Reading a nanobody interface with a DUF3224 protein

The starting design is a nanobody that sits against strands and loops of a DUF3224 domain-containing protein from Paraglaciecola, mainly through CDR2 and CDR3. Every structure and outcome here is computed, so statements about binding are predictions rather than measurements.

Target sequence: MQNLTGQFQIKDWQETTQSEYEEGKRSLAKVKLEYSGDIVGTSDLQYLLSYQADGSAEFVGFETIQASVNDISGYLILRHLGQFVNGVASSQFEIIQSSIDDNLIGLKGDFTSGENGVAGYTIHLN

Starting nanobody: QVQLVESGGGLVQAEGSLRLSCLVSGDVFSSSSIGWYRQAPGKQREFVARISYRGRIEYADSVRGRFTISKDNSKKTLYLQMGSLQPEDTAVYYCRLDFFSSYWGQGTQVTVSS

This is the structural model for those sequences.
């Protein structure tokens, strides 16, 4: 079985500053995404972001994808650990829950953002 | 959804001035680094100026002293005041916003005649 690949598009981003510090801030973002490729669907996620003074950030979060994978519909829960540097966001994530296929649970993947709110993702099947 | 719309370009004589604007939609402006890039015919897109979300400003050497970048958070608008324009400044000027992703506007043409 090959890796699952595709793209997602940011559809909505609502971010609220939680704390401010001398050299940065912490924010909570509520985000909606639209997935295409091997995963098709929509997701809601929450990121907790720690911004540096230069605008780079590190973030963690959970994502619920309402998805179809291989024509099987259900949900996936992902746990993200990522960073945003110089206009590029990337994350290493793990599927921690699945109603689609138990074999997806525990798989790791990643995404890297491109332009205009689009990112490429890969889920590794080995 | 984040969108960027540039305006204010046009034809101007050498030594003239123009002011570009970039209107940003979406509730991301206060956490974003935002700036200007330009692309002349046959050349790669190059950095012009940027403001970090905390207000730190950076200019390319070729425009320092002639261009002034500023923003108005309440209007979600980025500005580029261009003075002492030369034919070499002729390019399509793009607004770029860095927030989770790099976002680009469609560009606005600036043409400087001799």
């Amino acid at each position: 079985m090959q890796n699952l690949t595709g793209q997602f598009q940011i559809k909505d981003w609502q971010e609220t500053t939680q704390s401010e510090y001398e050299e940065g801030k912490r924010s909570l973002a509520k985000v909606k995404l639209e997935y295409s490729g091997d995963i098709v669907g929509t997701s809601d996620l929450q990121y907790l972001l720690s911004y540096q003074a230069d605008g780079s950030a590190e973030f963690v979060g959970f994502e619920t994808i309402q998805a179809s994978v291989n024509d099987i519909s259900g949900y996936l829960i992902l746990r993200h650990l990522g960073q945003f540097v110089n206009g590029v966001a990337s994350s290493q994530f793990e599927i921690i829950q699945s109603s689609i296929d138990d074999n997806l649970i525990g798989l790791k993947g990643d995404f890297t953002s491109g332009e205009n709110g689009v990112a490429g993702y890969t889920i590794h099947l080995n | 959804q984040v969108q960027l719309v540039e305006s204010g370009g046009g034809l101007v004589q050498a030594e003239g001035s123009l002011r570009l604007s970039c209107l940003v939609s979406g509730d991301v402006f206060s956490s974003s680094s935002i700036g200007w890039y330009r692309q002349a015919p046959g050349k790669q897109r190059e950095f012009v100026a940027r403001i970090s979300y905390r207000g730190r400003i950076e200019y390319a050497d070729s425009v320092r002293g002639r261009f002034t970048i500023s923003k108005d958070n309440s209007k979600k608008t980025l500005y580029l005041q261009m003075g002492s324009l030369q034919p070499e400044d002729t390019a399509v000027y793009y607004c770029r916003l860095d927030f989770f992703s790099s976002y680009w506007g469609q560009g606005t043409q600036v043409t400087v005649s001799s």

Numbering runs sequentially along each chain, not by an antibody scheme, and mutations are always in the binder. In CDR2, Tyr53 lies against target Lys25, Tyr51 and Gly55. In CDR3, Phe100 nestles among hydrophobic target residues including Ile10 and Trp13, while Ser101 and Ser102 hydrogen-bond to the target backbone around Gly87 and Asn116.

The first design is S30L+S31T, in CDR1, where Ser30 grazes target Lys25 and Ser31 hydrogen-bonds to it. It ranks about level with the start, which remains the current lead. Leu30 finds no lasting contact and Thr31 only brushes Lys25, suggesting that this hydrogen bond is dispensable.

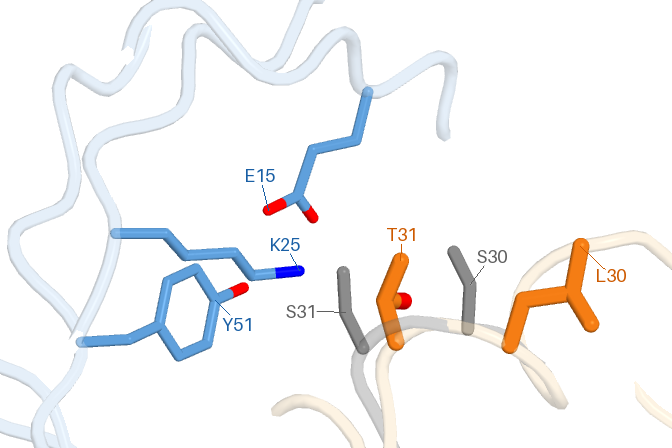
S30L+S31T near target Glu15, Lys25 and Tyr51, with old side chains gray, new ones orange and target residues blue. The close-ups each come from a single predicted structure, whose polar contacts are dashed; a bond that most other predictions lack is treated as absent in the text.

D27H+Y103T changes Asp27, which has no steady partner, and Tyr103, which rests on target Asn116 and Gly117. It scores far below the current lead. No reliable pose emerges; threonine may be too small to cover that loop, though either mutation could be responsible.

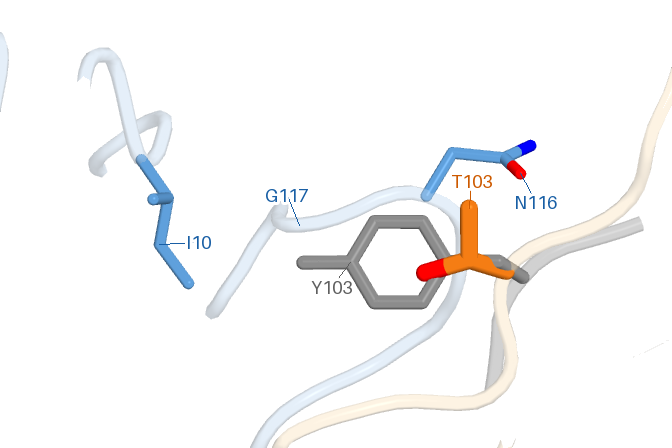
Y103T beside target Asn116 and Gly117.

R54K replaces a CDR2 arginine that touches target Ala53 and hydrogen-bonds to the Glu22 backbone. Predicted binding is stronger, and this becomes the current lead. Lysine bonds to the target Tyr21 backbone instead and lies along Gly24 and Ala53, so its slimmer tip probably fits better.

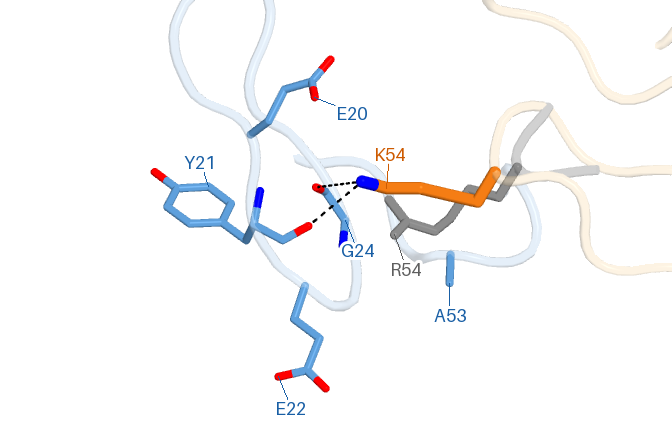
R54K among target Tyr21, Glu22, Gly24 and Ala53.

S31T+S101E alters Ser31, bonded to target Lys25, and Ser101, which touches target Glu115 and bonds to the Gly117 backbone. The design ranks far lower. Its placement is uncertain, but S31T was tolerated earlier, which points to the new glutamate, perhaps repelled by Glu115.

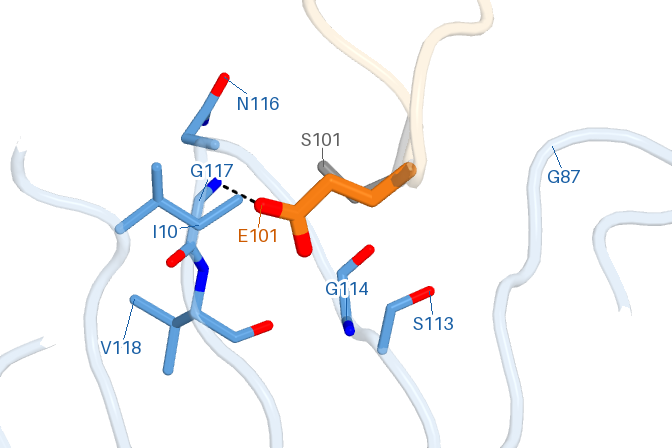
S101E near target Gly114, Asn116 and Gly117.

Y53W+S102T changes Tyr53, which spans target Lys25 and Tyr51 and bonds to the Gln52 backbone, and Ser102, whose backbone pairs with target Gly87 and Asn116. Predicted binding is essentially unchanged, and neither mutation is kept. Tryptophan preserves most of the packing and the Gln52 bond, while threonine adds hydrogen bonds. Another aromatic ring seems acceptable at 53.

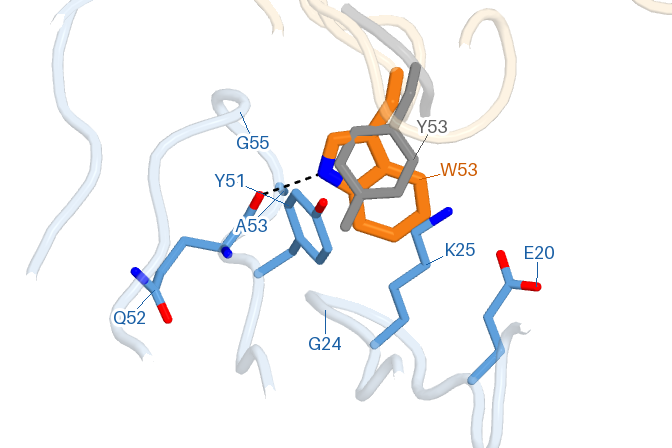
Y53W against target Lys25, Tyr51 and Gln52.

K54N shortens the lysine that reaches target Tyr21. It ranks worse. Asparagine bonds to the target Ala53 backbone instead, and binder Ser33 and Ser52 lose their hold around target Asp54, so reach appears to matter.

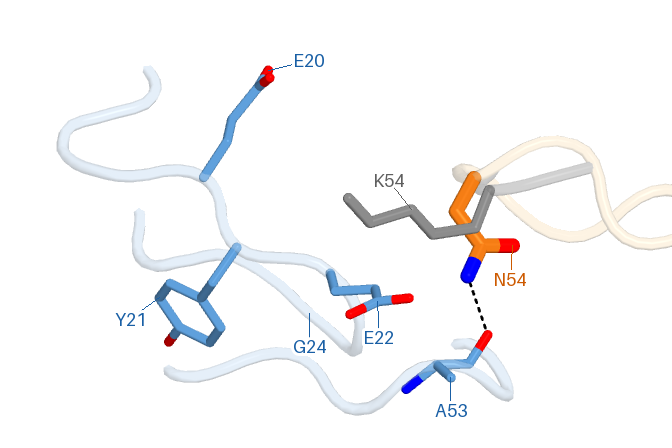
K54N near target Tyr21, Gly24 and Ala53.

S31I+Y53R+F100L changes Ser31 and Tyr53, both on target Lys25, and Phe100, packed against target Ile10 and Trp13. The combination is expected to hurt greatly. Without a dependable pose the cause is unclear, although arginine would bring positive charge close to Lys25.

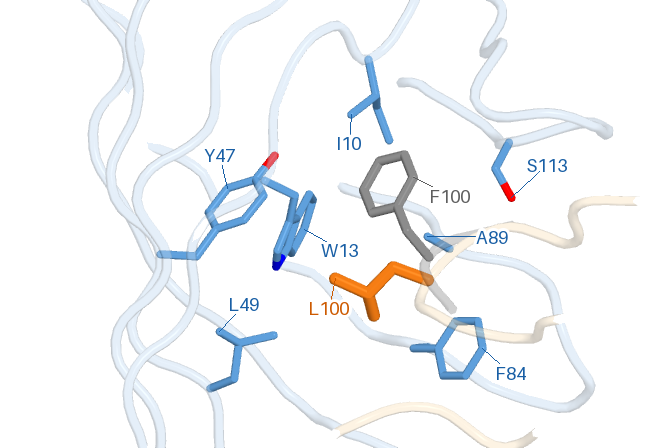
F100L among target Ile10, Trp13 and Ala89.

Y53I+K54R removes the ring lying on target Tyr51 and the lysine bonded to target Tyr21. Predicted binding is much weaker. The complex cannot be modelled confidently, and since the start docked with Arg54, losing the ring is the likelier main cause.

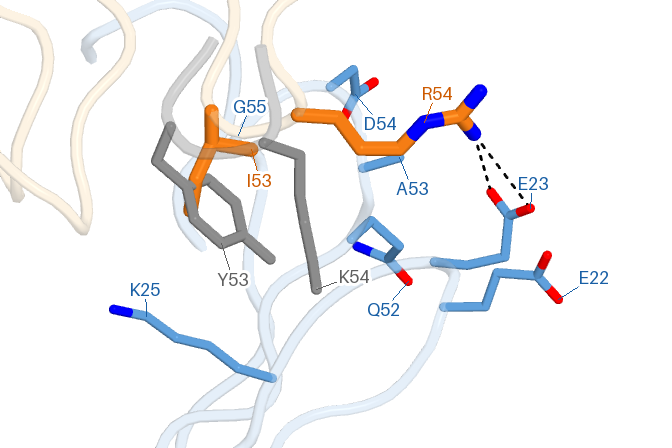
Y53I+K54R near target Glu22, Lys25 and Gln52.

K54W puts a broad ring where lysine meets target Tyr21, Gly24 and Ala53. It scores far below the current lead. Tryptophan lies on target Gln52 through Asp54, the Tyr21 bond disappears, and binder Ser33 and Ser52 lose contacts. Its bulk may displace CDR2.

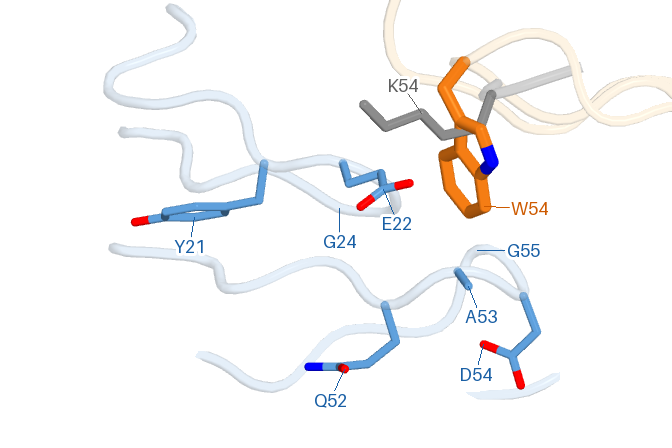
K54W beside target Gln52, Ala53 and Asp54.

Y53E+K54L+F100Y replaces residues touching target Tyr51, Tyr21 and Trp13, respectively. It ranks far worse. No trustworthy pose results, and with CDR2 and CDR3 both altered, no single mutation can be blamed.

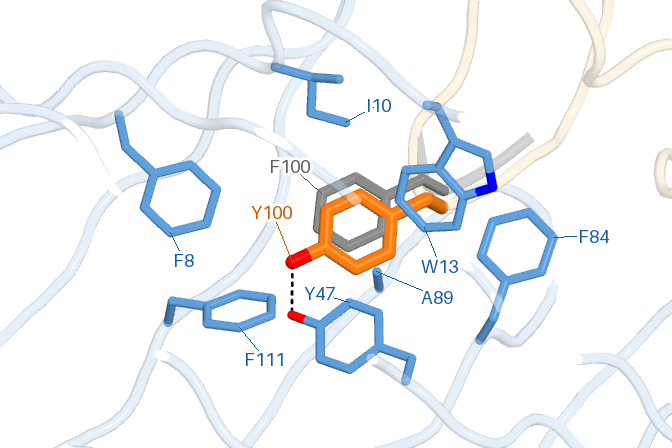
F100Y among target Phe8, Ile10, Trp13 and Phe111.

V28L+S102A changes Val28 in CDR1, which has no stable target contact, and Ser102, paired through its backbone with target Gly87 and Asn116. The design ranks higher and becomes the current lead. Alanine keeps those bonds, which need no hydroxyl, and Leu28 still lacks a partner. Binder Arg96 gains a bond to target Asn86, and binder Ser101 one to the Asn116 backbone, so CDR3 may be better seated, through either mutation.

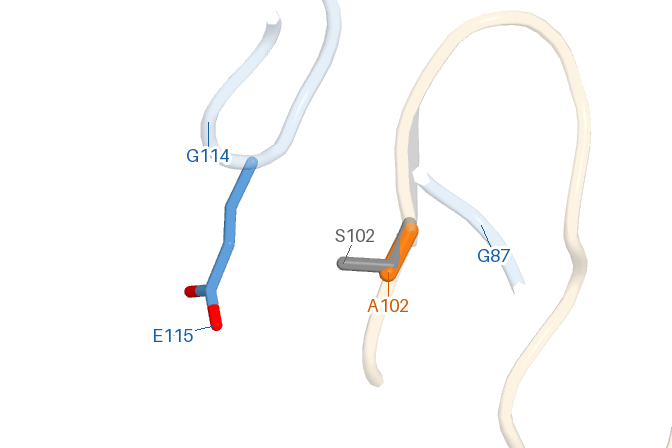
S102A near target Gly87, Gly114 and Glu115.

K54Y+D98S+F99P changes Lys54, now also salt-bridged to target Glu20, along with CDR3's Asp98, on target Phe84 and Gly87, and Phe99, on target Trp13. Predicted binding is far weaker. The pose is unresolved; the lost lysine and a proline-constrained loop are both plausible causes.

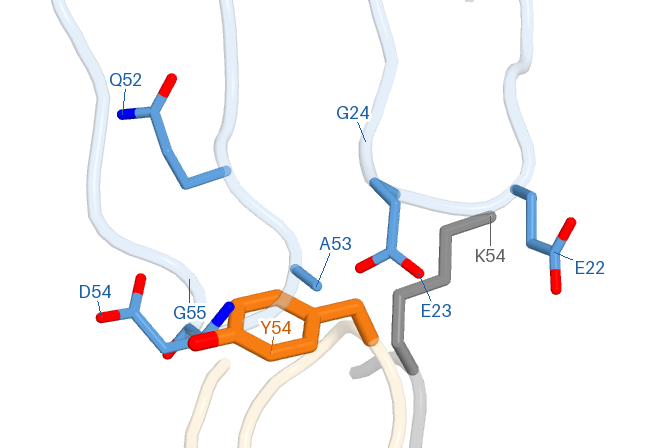
K54Y, laid onto the earlier design's pose, near target Gly24 and Ala53.

S31I+F100G+Y103F changes Ser31, now only skimming target Lys25, Phe100, in its hydrophobic cluster, and Tyr103, on target Asn116 and Gly117. It scores above the current lead and replaces it. Ile31 meets target Glu15 and bonds through its backbone to Lys25, Phe103 keeps the loop packing, and Gly100 makes only faint contact. Binder Leu28 now reaches target Trp13, and framework Arg45 forms a salt bridge with target Glu115, although binder Ser33 and Ser52 lose contacts. Glycine may let the nanobody settle differently, but the three effects cannot be separated.

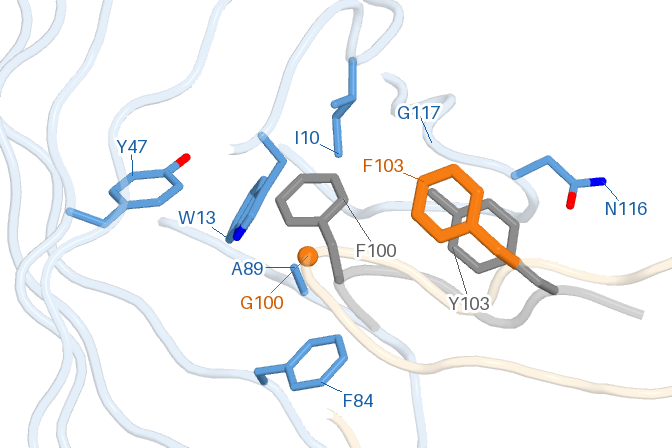
F100G+Y103F near target Ile10, Trp13, Asn116 and Gly117.

Y53S+S101R replaces the ring over target Lys25 and Tyr51 and the serine bonded to the target backbone at Gly114, Asn116 and Gly117. The pair is expected to hurt badly. No pose is convincing, possibly because serine leaves a gap while arginine crowds the loop.

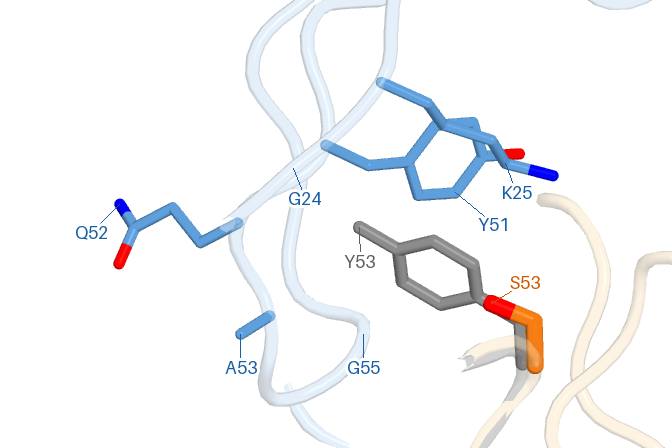
Y53S, laid onto the earlier design's pose, beside target Lys25 and Tyr51.

G55D+F99V changes binder Gly55, a CDR2 residue without a steady contact, and Phe99, on target Trp13. It ranks better, and both mutations carry forward. Valine still touches Trp13, so a ring seems unnecessary there. Asp55 has no partner, but binder Ser52 regains its contacts and Tyr53 adds a bond to the target Lys25 backbone, suggesting an indirect benefit.

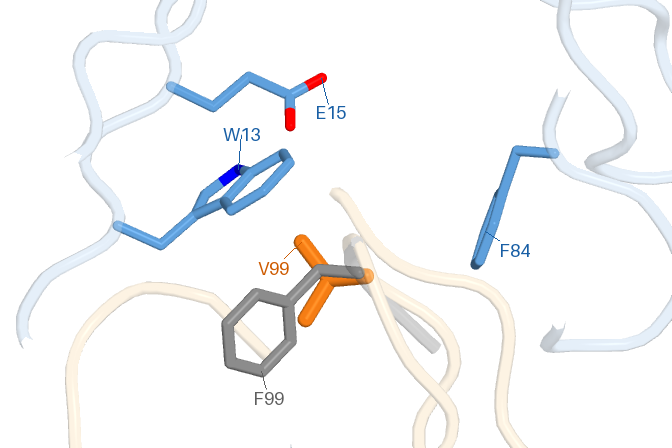
F99V beside target Trp13, Glu15 and Phe84.

Y53K alone replaces the tyrosine, which now bonds to the backbones of target Lys25 and Gln52 and covers their neighbours. It ranks far lower. Lysine still touches target Lys25 and Tyr51 but loses both bonds, and its charge near Lys25 probably adds repulsion.

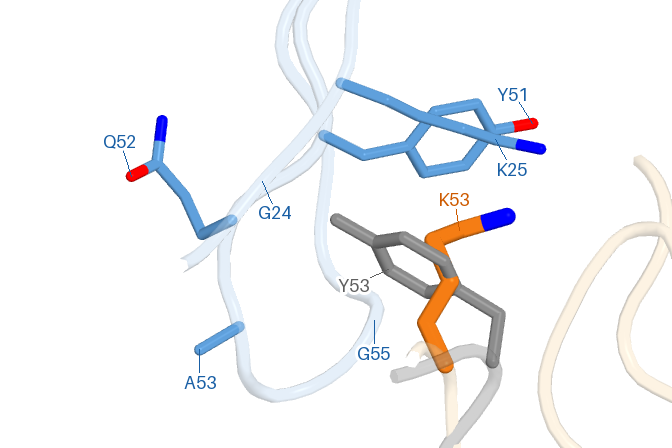
Y53K near target Lys25, Tyr51 and Gln52.

R50K+Y53R+S101Y changes three residues bonded to the target backbone: Arg50 to Asp54, Tyr53 to Lys25 and Gln52, and Ser101 to Asn116 and Gly117. It scores far below the current lead. Its contacts cannot be read reliably, but positive charge at 53 is again suspect, as is bulk at 101.

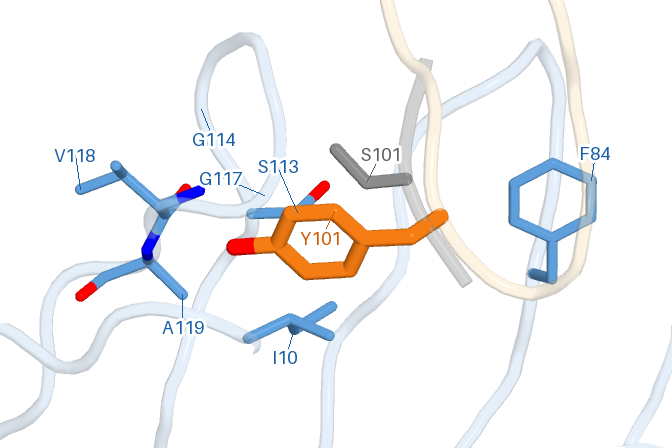
S101Y near target Ile10, Ser113 and Gly117.

Y53V trades the same ring, spread over target Gly24, Lys25 and Tyr51, for a small nonpolar branch. Predicted binding is weaker. Valine keeps some packing without the hydrogen bonds, and presumably costs less than lysine because it is uncharged.

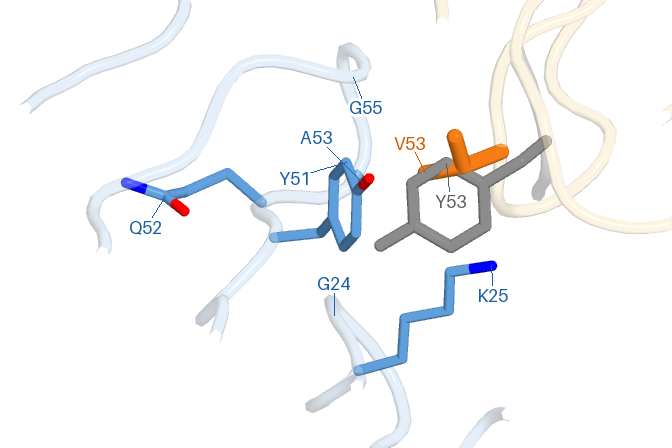
Y53V against target Lys25, Tyr51 and Gly55.

Y53A+R56E strips away that ring and reverses the charge of CDR2's Arg56, salt-bridged to target Glu23. The design ranks much worse. Alanine scarcely reaches target Lys25, and glutamate only grazes target Ala53. Lost packing and the broken salt bridge probably both contribute.

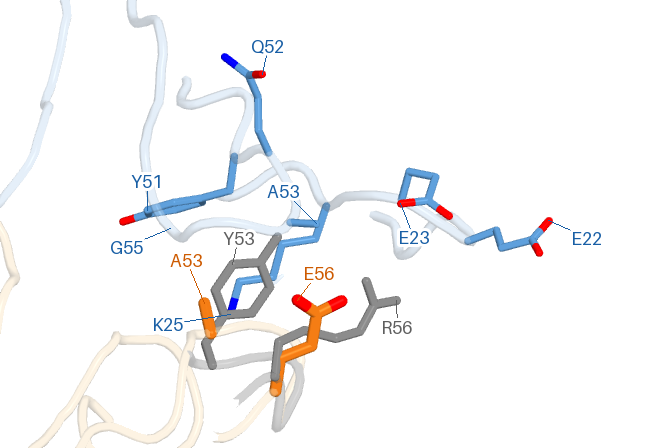
Y53A+R56E near target Glu23, Lys25 and Ala53.

The best design overall carries V28L+S31I+R54K+G55D+F99V+F100G+S102A+Y103F. It ranks far above the start, and its interface is predicted with confidence.

Final nanobody: QVQLVESGGGLVQAEGSLRLSCLVSGDLFSISSIGWYRQAPGKQREFVARISYKDRIEYADSVRGRFTISKDNSKKTLYLQMGSLQPEDTAVYYCRLDVGSAFWGQGTQVTVSS

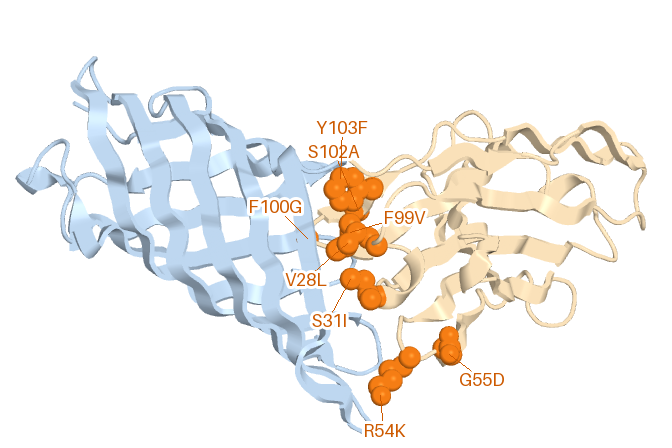
The final complex, with the target pale blue, the binder pale orange and side chains that differ from the start as orange spheres.

The predictions favor a CDR2 with an aromatic, hydrogen-bonding residue at binder position 53, covering target Lys25 and Tyr51, and lysine at 54 reaching the target Tyr21 backbone. Binder Arg56 and Arg45 complement target Glu23 and Glu115. In CDR3 they favor serine at 101 and a small residue at 102 for bonding to the target backbone, with an aromatic ring at 103 over target Asn116 and Gly117. Aliphatic side chains at binder 28, 31 and 99 suit the surface around target Trp13 and Glu15, and glycine is accepted at 100, though these all arrived in combinations.

The predictions argue against small or charged residues at binder 53, and against shortening the lysine at 54 or exchanging it for a ring. Large or charged residues at 101 also look unfavorable, though they were only seen alongside other mutations.